# Tuning a minibinder against the phosphatase SixA

The target is the phosphohistidine phosphatase SixA from Spirochaetales, and the binder is a 76-residue miniprotein.

Target sequence: MAASPMIVGVDKIRETKMYLYLIQHAQSKPKEEDPQRGITQNGERVTEQMADYFKRLKPRIREIWHSDKLRARQTADIMANSIGLKEKLIEKPGLAPMAEVLKIKEQLMAIEDNIMVVGHLPHLARLSSVLLSGDQEAELIRFSNSAIVCLEREGRHWQLAWMVVPNNVIMK

Starting design: LVKAEDLTEEQKRLIRKVVRKMRKLERRYKRGEISKETYERKLRNHHRDPLAALDLEMDDYPYSDIKDVVEEVARE

Predicted complex (target, then binder):
Amino acid sequence: MAASPMIVGVDKIRETKMYLYLIQHAQSKPKEEDPQRGITQNGERVTEQMADYFKRLKPRIREIWHSDKLRARQTADIMANSIGLKEKLIEKPGLAPMAEVLKIKEQLMAIEDNIMVVGHLPHLARLSSVLLSGDQEAELIRFSNSAIVCLEREGRHWQLAWMVVPNNVIMK
Amino acid sequence: LVKAEDLTEEQKRLIRKVVRKMRKLERRYKRGEISKETYERKLRNHHRDPLAALDLEMDDYPYSDIKDVVEEVARE
Repeated sequence: MAASPMIVGVDKIRETKMYLYLIQHAQSKPKEEDPQRGITQNGERVTEQMADYFKRLKPRIREIWHSDKLRARQTADIMANSIGLKEKLIEKPGLAPMAEVLKIKEQLMAIEDNIMVVGHLPHLARLSSVLLSGDQEAELIRFSNSAIVCLEREGRHWQLAWMVVPNNVIMK
Repeated sequence: LVKAEDLTEEQKRLIRKVVRKMRKLERRYKRGEISKETYERKLRNHHRDPLAALDLEMDDYPYSDIKDVVEEVARE
């Protein structure tokens, strides 16, 4: 019976922390300039600087999820290139701006590996709020383009670990 | 910018849902259940939803740019 460790007391199991990185896509063009609303040159430059900052944290990430919007894919590409995850980009249903948060929450609750999500408002704001408080309307986190929010999960409990916005990283 | 006739049925459904929320919020305010400041803050957040449904962002487009389209869809 080499595979059965002794359990002391109530069934206590060490829980590994799971990190979730939430990113609002980079600044994007208005429809009049680009009907596909791709990211601006400034958005690209800002996101590259945020990606360089993030890379220095030596993150361990299984996959990068992004919506089907060009601006989200482009932002996810920049992050993936910086941290060496080009082959782990996943276009994920349920990340559109007005998508319901419950399905993504359930998928994230089933994963023990670290995940990055590149998405939109109001979806990210609602997702973070429902994870942190159970109330998707709680208005807990103010996102900005290219900001990175790190949530951590231990068991079923989520906490904000840190967040960083471009103004904290990038000077004019 | 956008016309009601060019919207998908899903976009229209999302807009109608938000309009119902905005109407409920207005009734709470008129009944004195929330302050003017709370009403205005929550309304601004709700204004983001129809813009997002139209694949637009509030930083680029004030709600007034789509108000007529939103009202037209809500009447349907």

Every structure and binding effect here is computed, not measured.

The binder meets SixA mainly through its second helix and the following loop. On that helix, R48, D49 and A52 cover the target's M98 and P122, while D49 pairs with target R126, and R41 and N45 reach target E139. In the loop, D55, E57 and D60 face the target's basic R37, K69 and R71, while L56 and Y61 lie along its K31 and E32. From the first helix, L14 touches target M98 and K17 pairs with target E100.

## 1. Y61L

True or false: relative to the starting design, Y61L would favor binding?

Prediction: False; it is expected to disfavor binding strongly.

The binder's loop tyrosine rests against target E32 and hydrogen-bonds to both that residue and the backbone of target K31. Leucine has neither the ring nor the hydroxyl, and finds no lasting contact. A new salt bridge from binder K21 to target E137 apparently cannot compensate.

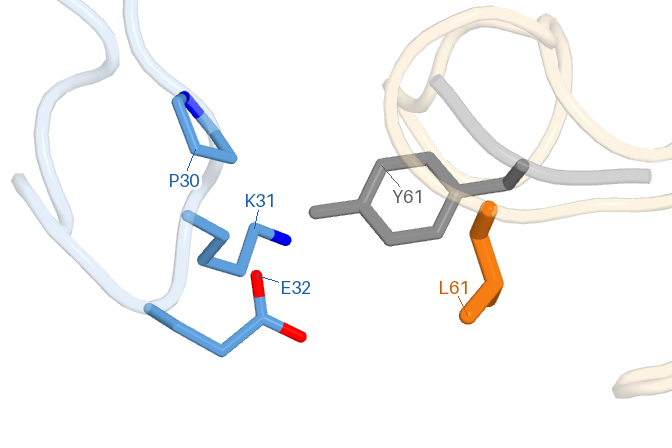
Y61L beside target P30, K31 and E32, with the old side chain gray, the new one orange and target residues blue. The close-ups each come from a single predicted structure, whose polar contacts are dashed; a bond that most other predictions lack is treated as absent in the text.

## 2. D60H

Is the D60H mutant an improvement over the running best?

Prediction: Yes, an improvement in modelled binding.

This loop position gives up a salt bridge with target R37. The histidine instead hydrogen-bonds to the backbone of target S28 and leans on target P30. Binder D55 and E57 also engage R37, so the aspartate may be dispensable, and a hold on the neighboring target loop more useful. D60H is carried forward.

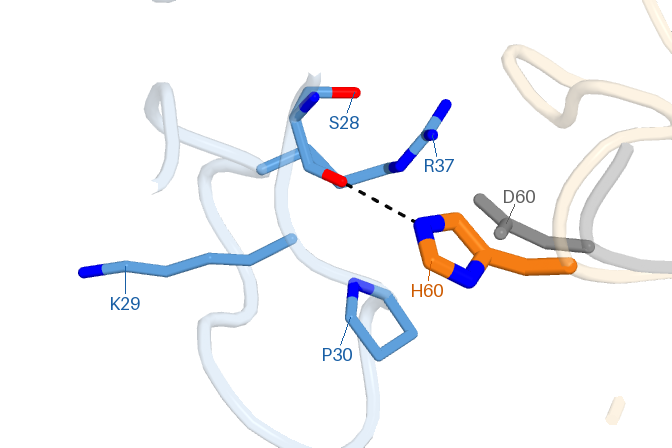
D60H with target S28, K29, P30 and R37.

## 3. R48Y

Imagine a binder that differs from the running best only by R48Y. How would its affinity compare?

Prediction: Much lower computed affinity.

On the binder's second helix, arginine lies against target P122. Tyrosine keeps that contact and adds target L121, so the contacts alone do not explain the drop. The site may prefer a flexible, charged side chain to a rigid ring.

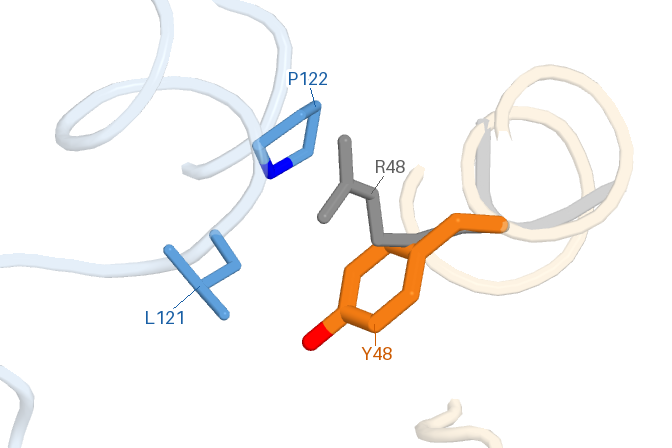
R48Y next to target L121 and P122.

## 4. D49Y

Does D49Y strengthen binding to the target?

Prediction: No, predicted binding gets weaker.

The aspartate, also on the second helix, touches target M98 and forms a salt bridge with target R126. Tyrosine spreads over the target's M98, P122 and R126 but carries no charge. The broader contact seems a poor trade for the ion pair.

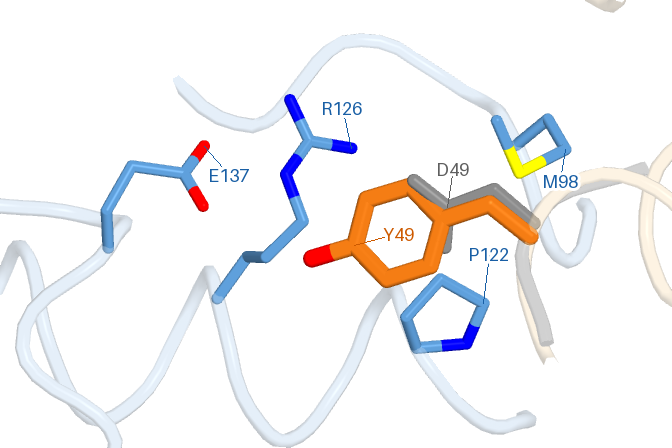
D49Y among target M98, P122, R126 and E137.

## 5. D55S

So if I introduce D55S, does binding go down?

Prediction: Yes, modelled binding drops sharply.

Binder D55 forms salt bridges from the loop to target K69 and R71, while its backbone hydrogen-bonds to target R37. With serine, the binder cannot be placed reliably on the target, so the new contacts are unknown. A short, neutral side chain probably removes an electrostatic anchor.

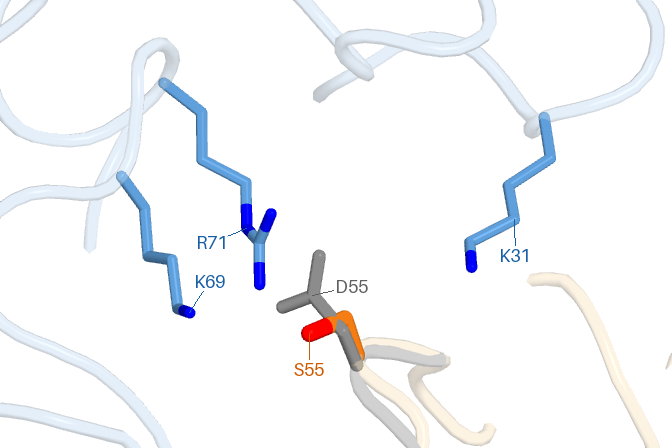
D55S with target K31, K69 and R71.

## 6. P50A

True or false: relative to the running best, P50A would favor binding?

Prediction: True; binding is expected to improve.

Neither residue makes a persistent contact with the target, but elsewhere binder D49 now reaches target P122 and binder H60 reaches target K29. Binder R48 also comes near the similarly charged target R126. Proline lacks the amide hydrogen used in helical hydrogen bonds, so alanine may let the second helix settle better. P50A joins D60H in the running best.

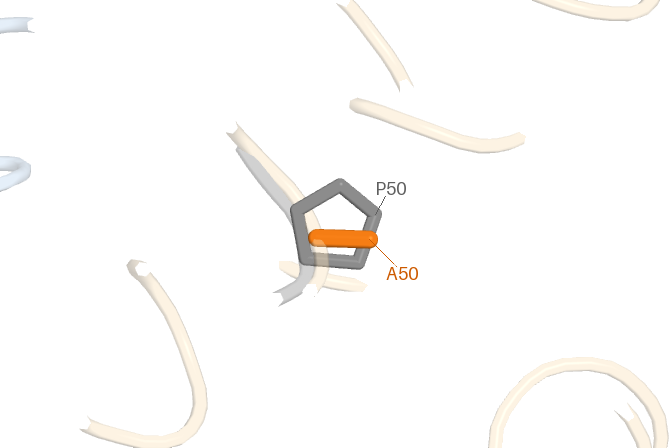
P50A, with no target residue near enough to be drawn.

## 7. A53W

Is the A53W mutant an improvement over the running best?

Prediction: No, it is a large step backward in predicted binding.

The alanine on the second helix only grazes target M98. Tryptophan makes fuller contact, but binder L14 loses M98 and binder D49 loses target P122. The bulky ring plausibly props the helices away from a surface they already cover.

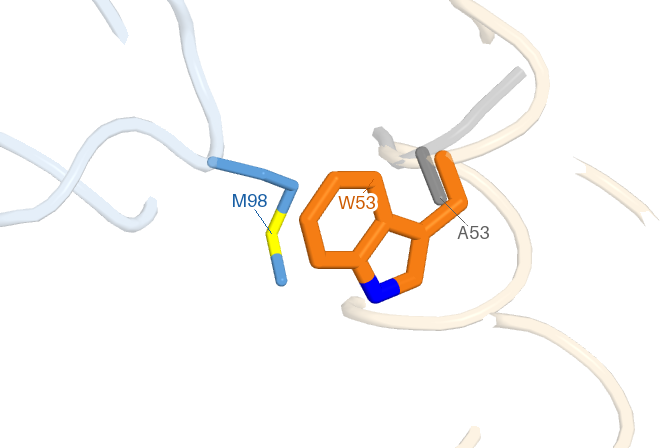
A53W beside target M98.

## 8. L56D

Imagine the running best with only L56D added. How would its affinity compare?

Prediction: Far lower affinity is expected.

The loop leucine lies along target K31, whereas aspartate pairs with target R37. Binder L54 gains a backbone hydrogen bond to K31, but binder Y61 loses its bond to that residue's backbone. Lysine has a long hydrocarbon stem, and nonpolar contact there may position the loop better than another charge can.

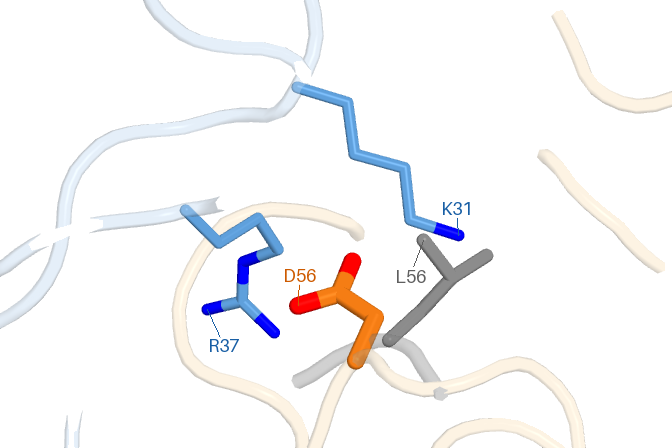
L56D with target K31 and R37.

## 9. E57L

Does E57L strengthen binding to the target?

Prediction: No, computed binding gets much weaker.

In the running best, this loop glutamate hydrogen-bonds to target H25 and forms salt bridges with target R37 and R71. Leucine exchanges all that for contact with target L121. Despite some gains elsewhere in the loop, binder R48 and D49 slip off target P122. A hydrophobic side chain appears ill suited to this positive pocket.

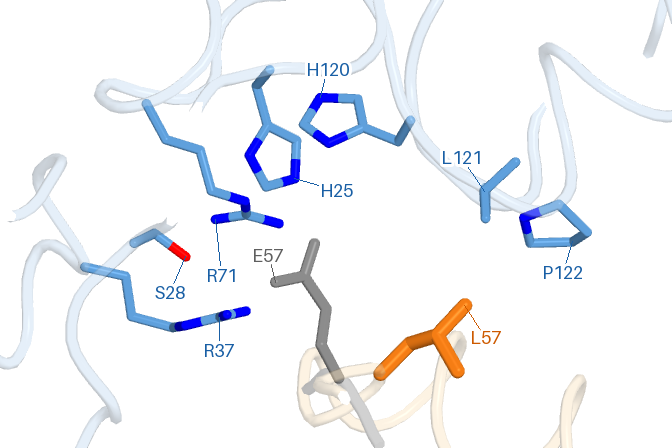
E57L amid target residues including H25, R37, R71 and L121.

## 10. R44K

If I introduce R44K, does binding go down?

Prediction: No, predicted binding holds steady.

Neither arginine nor lysine at this second-helix position engages the target consistently. The swap also preserves charge, which probably leaves the interface little to respond to. The running best keeps R44.

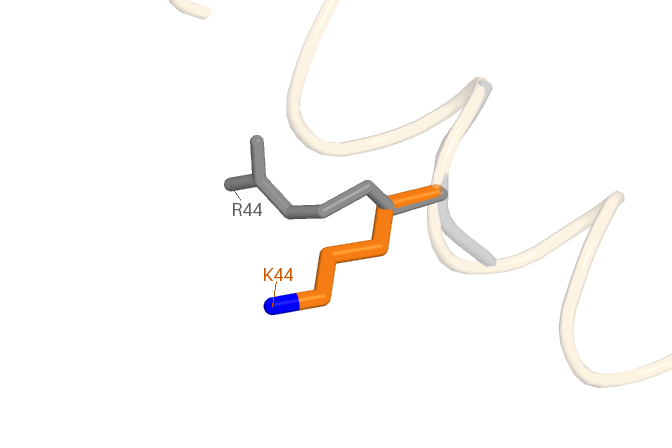
R44K, with no target residue within drawing range.

## 11. E57R

True or false: relative to the running best, E57R would favor binding?

Prediction: False; it is predicted to disfavor binding heavily.

The glutamate's bonds to target H25, R37 and R71 disappear, and the new arginine presses against R37, positive beside positive. Binder R48 and D49 again lose target P122. Repulsion likely adds to the cost of removing the acid.

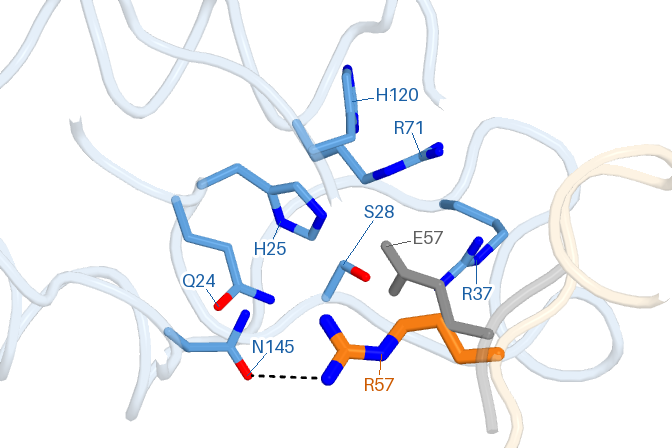
E57R amid target residues including H25, R37, R71 and H120.

## 12. D49M

Is the D49M mutant an improvement over the running best?

Prediction: No, modelled binding takes a step backward.

Methionine preserves the aspartate's contacts with target M98 and P122 but cannot form the salt bridge with target R126. Binder R48 also loses touch with P122. Together with D49Y, this suggests that the negative charge matters here.

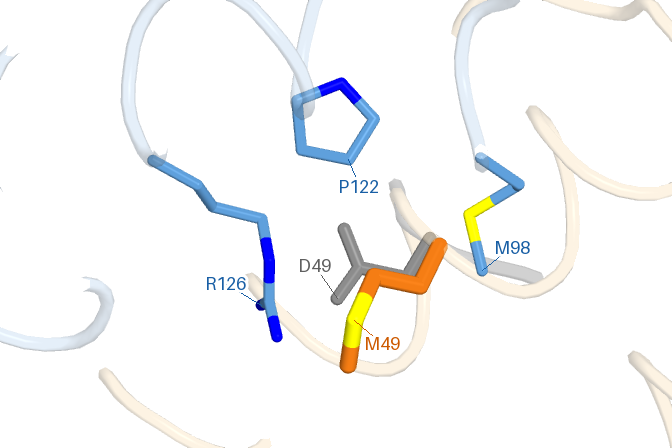
D49M with target M98, P122 and R126.

## 13. Y61F

Picture a version that differs from the running best only by Y61F. How would its affinity compare?

Prediction: Lower predicted affinity.

Phenylalanine is tyrosine without the hydroxyl. Its ring still rests on target E32, but the hydrogen bonds to E32 and the target K31 backbone vanish, as does contact with target P30. The loss is milder than with Y61L, hinting that ring and hydroxyl both contribute, although the two mutants have different parent designs.

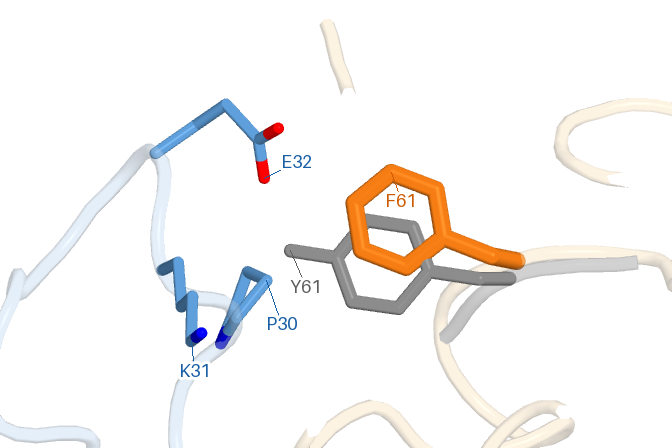
Y61F beside target P30, K31 and E32.

## 14. R41T

Does R41T strengthen binding to the target?

Prediction: No, computed binding stays about the same.

Threonine gives up the second helix's salt bridge with target E139, and binder N45 loses its hydrogen bond there too. However, binder R48 now pairs with E139, and binder K21 with target E137. These replacements may offset the loss. The running best keeps R41.

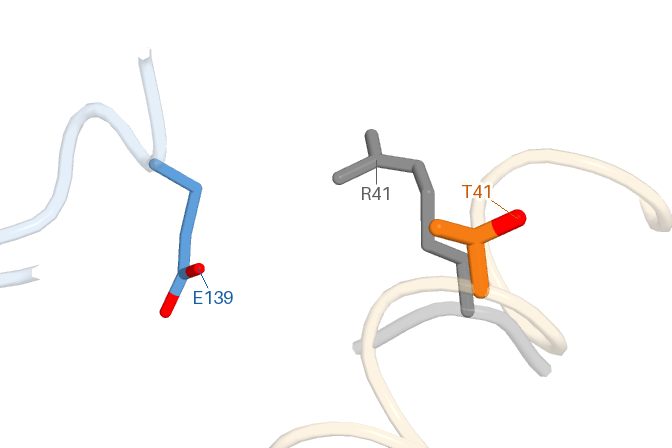
R41T near target E139.

## 15. E57Y

So if I introduce E57Y, does binding go down?

Prediction: Yes, it is expected to drop steeply.

Tyrosine hydrogen-bonds to target H25, R71 and H120, but the glutamate's salt bridges with target R37 and R71 are gone. Binder D55 also sits less snugly against target K69, as with both other replacements at position 57. Neutral hydrogen bonds seem no substitute for a carboxylate here.

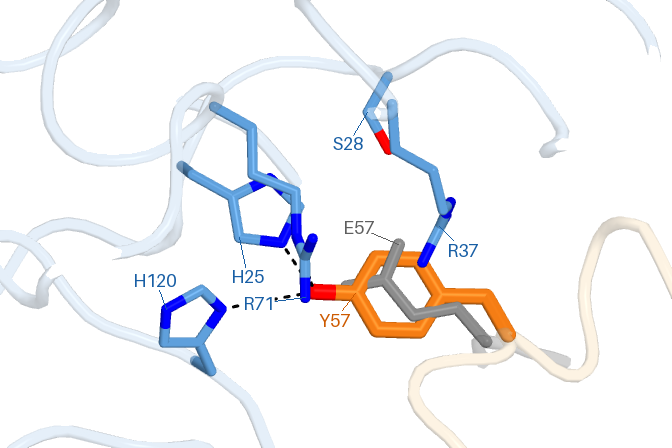
E57Y with target H25, S28, R37, R71 and H120.

## The best design and what SixA wants

The best design overall is D60H/P50A. It is predicted to bind far better than the start, with a confidently modelled interface.

Final sequence: LVKAEDLTEEQKRLIRKVVRKMRKLERRYKRGEISKETYERKLRNHHRDALAALDLEMDHYPYSDIKDVVEEVARE

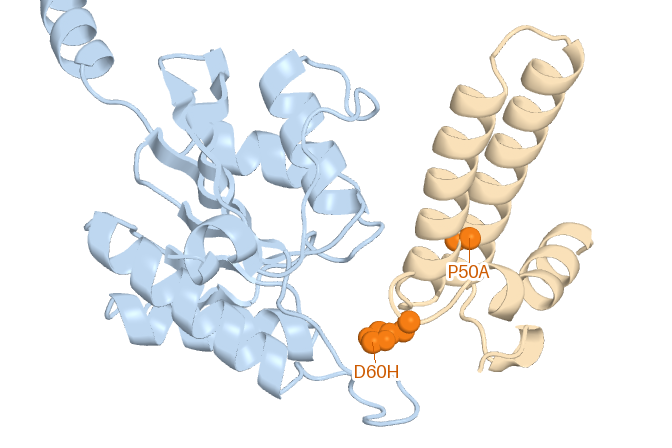
The final complex, with the target pale blue, the binder pale orange and the D60H/P50A side chains as orange spheres.

The predictions favor acidic side chains at binder positions 55 and 57, facing the target's R37, K69 and R71, and another at 49 to meet target R126. Along the target loop from S28 to E32, they favor a different chemistry on the binder: nonpolar leucine at 56, histidine at 60, and tyrosine, hydroxyl included, at 61.

On the binder's second helix, they prefer arginine to tyrosine at 48, alanine to proline at 50, and alanine to tryptophan at 53, while positions 41 and 44 tolerate the mutations tried. They argue against removing the key acids, adding an acid at 56, or placing large aromatic rings over target M98 and P122, even when those rings make extra contacts.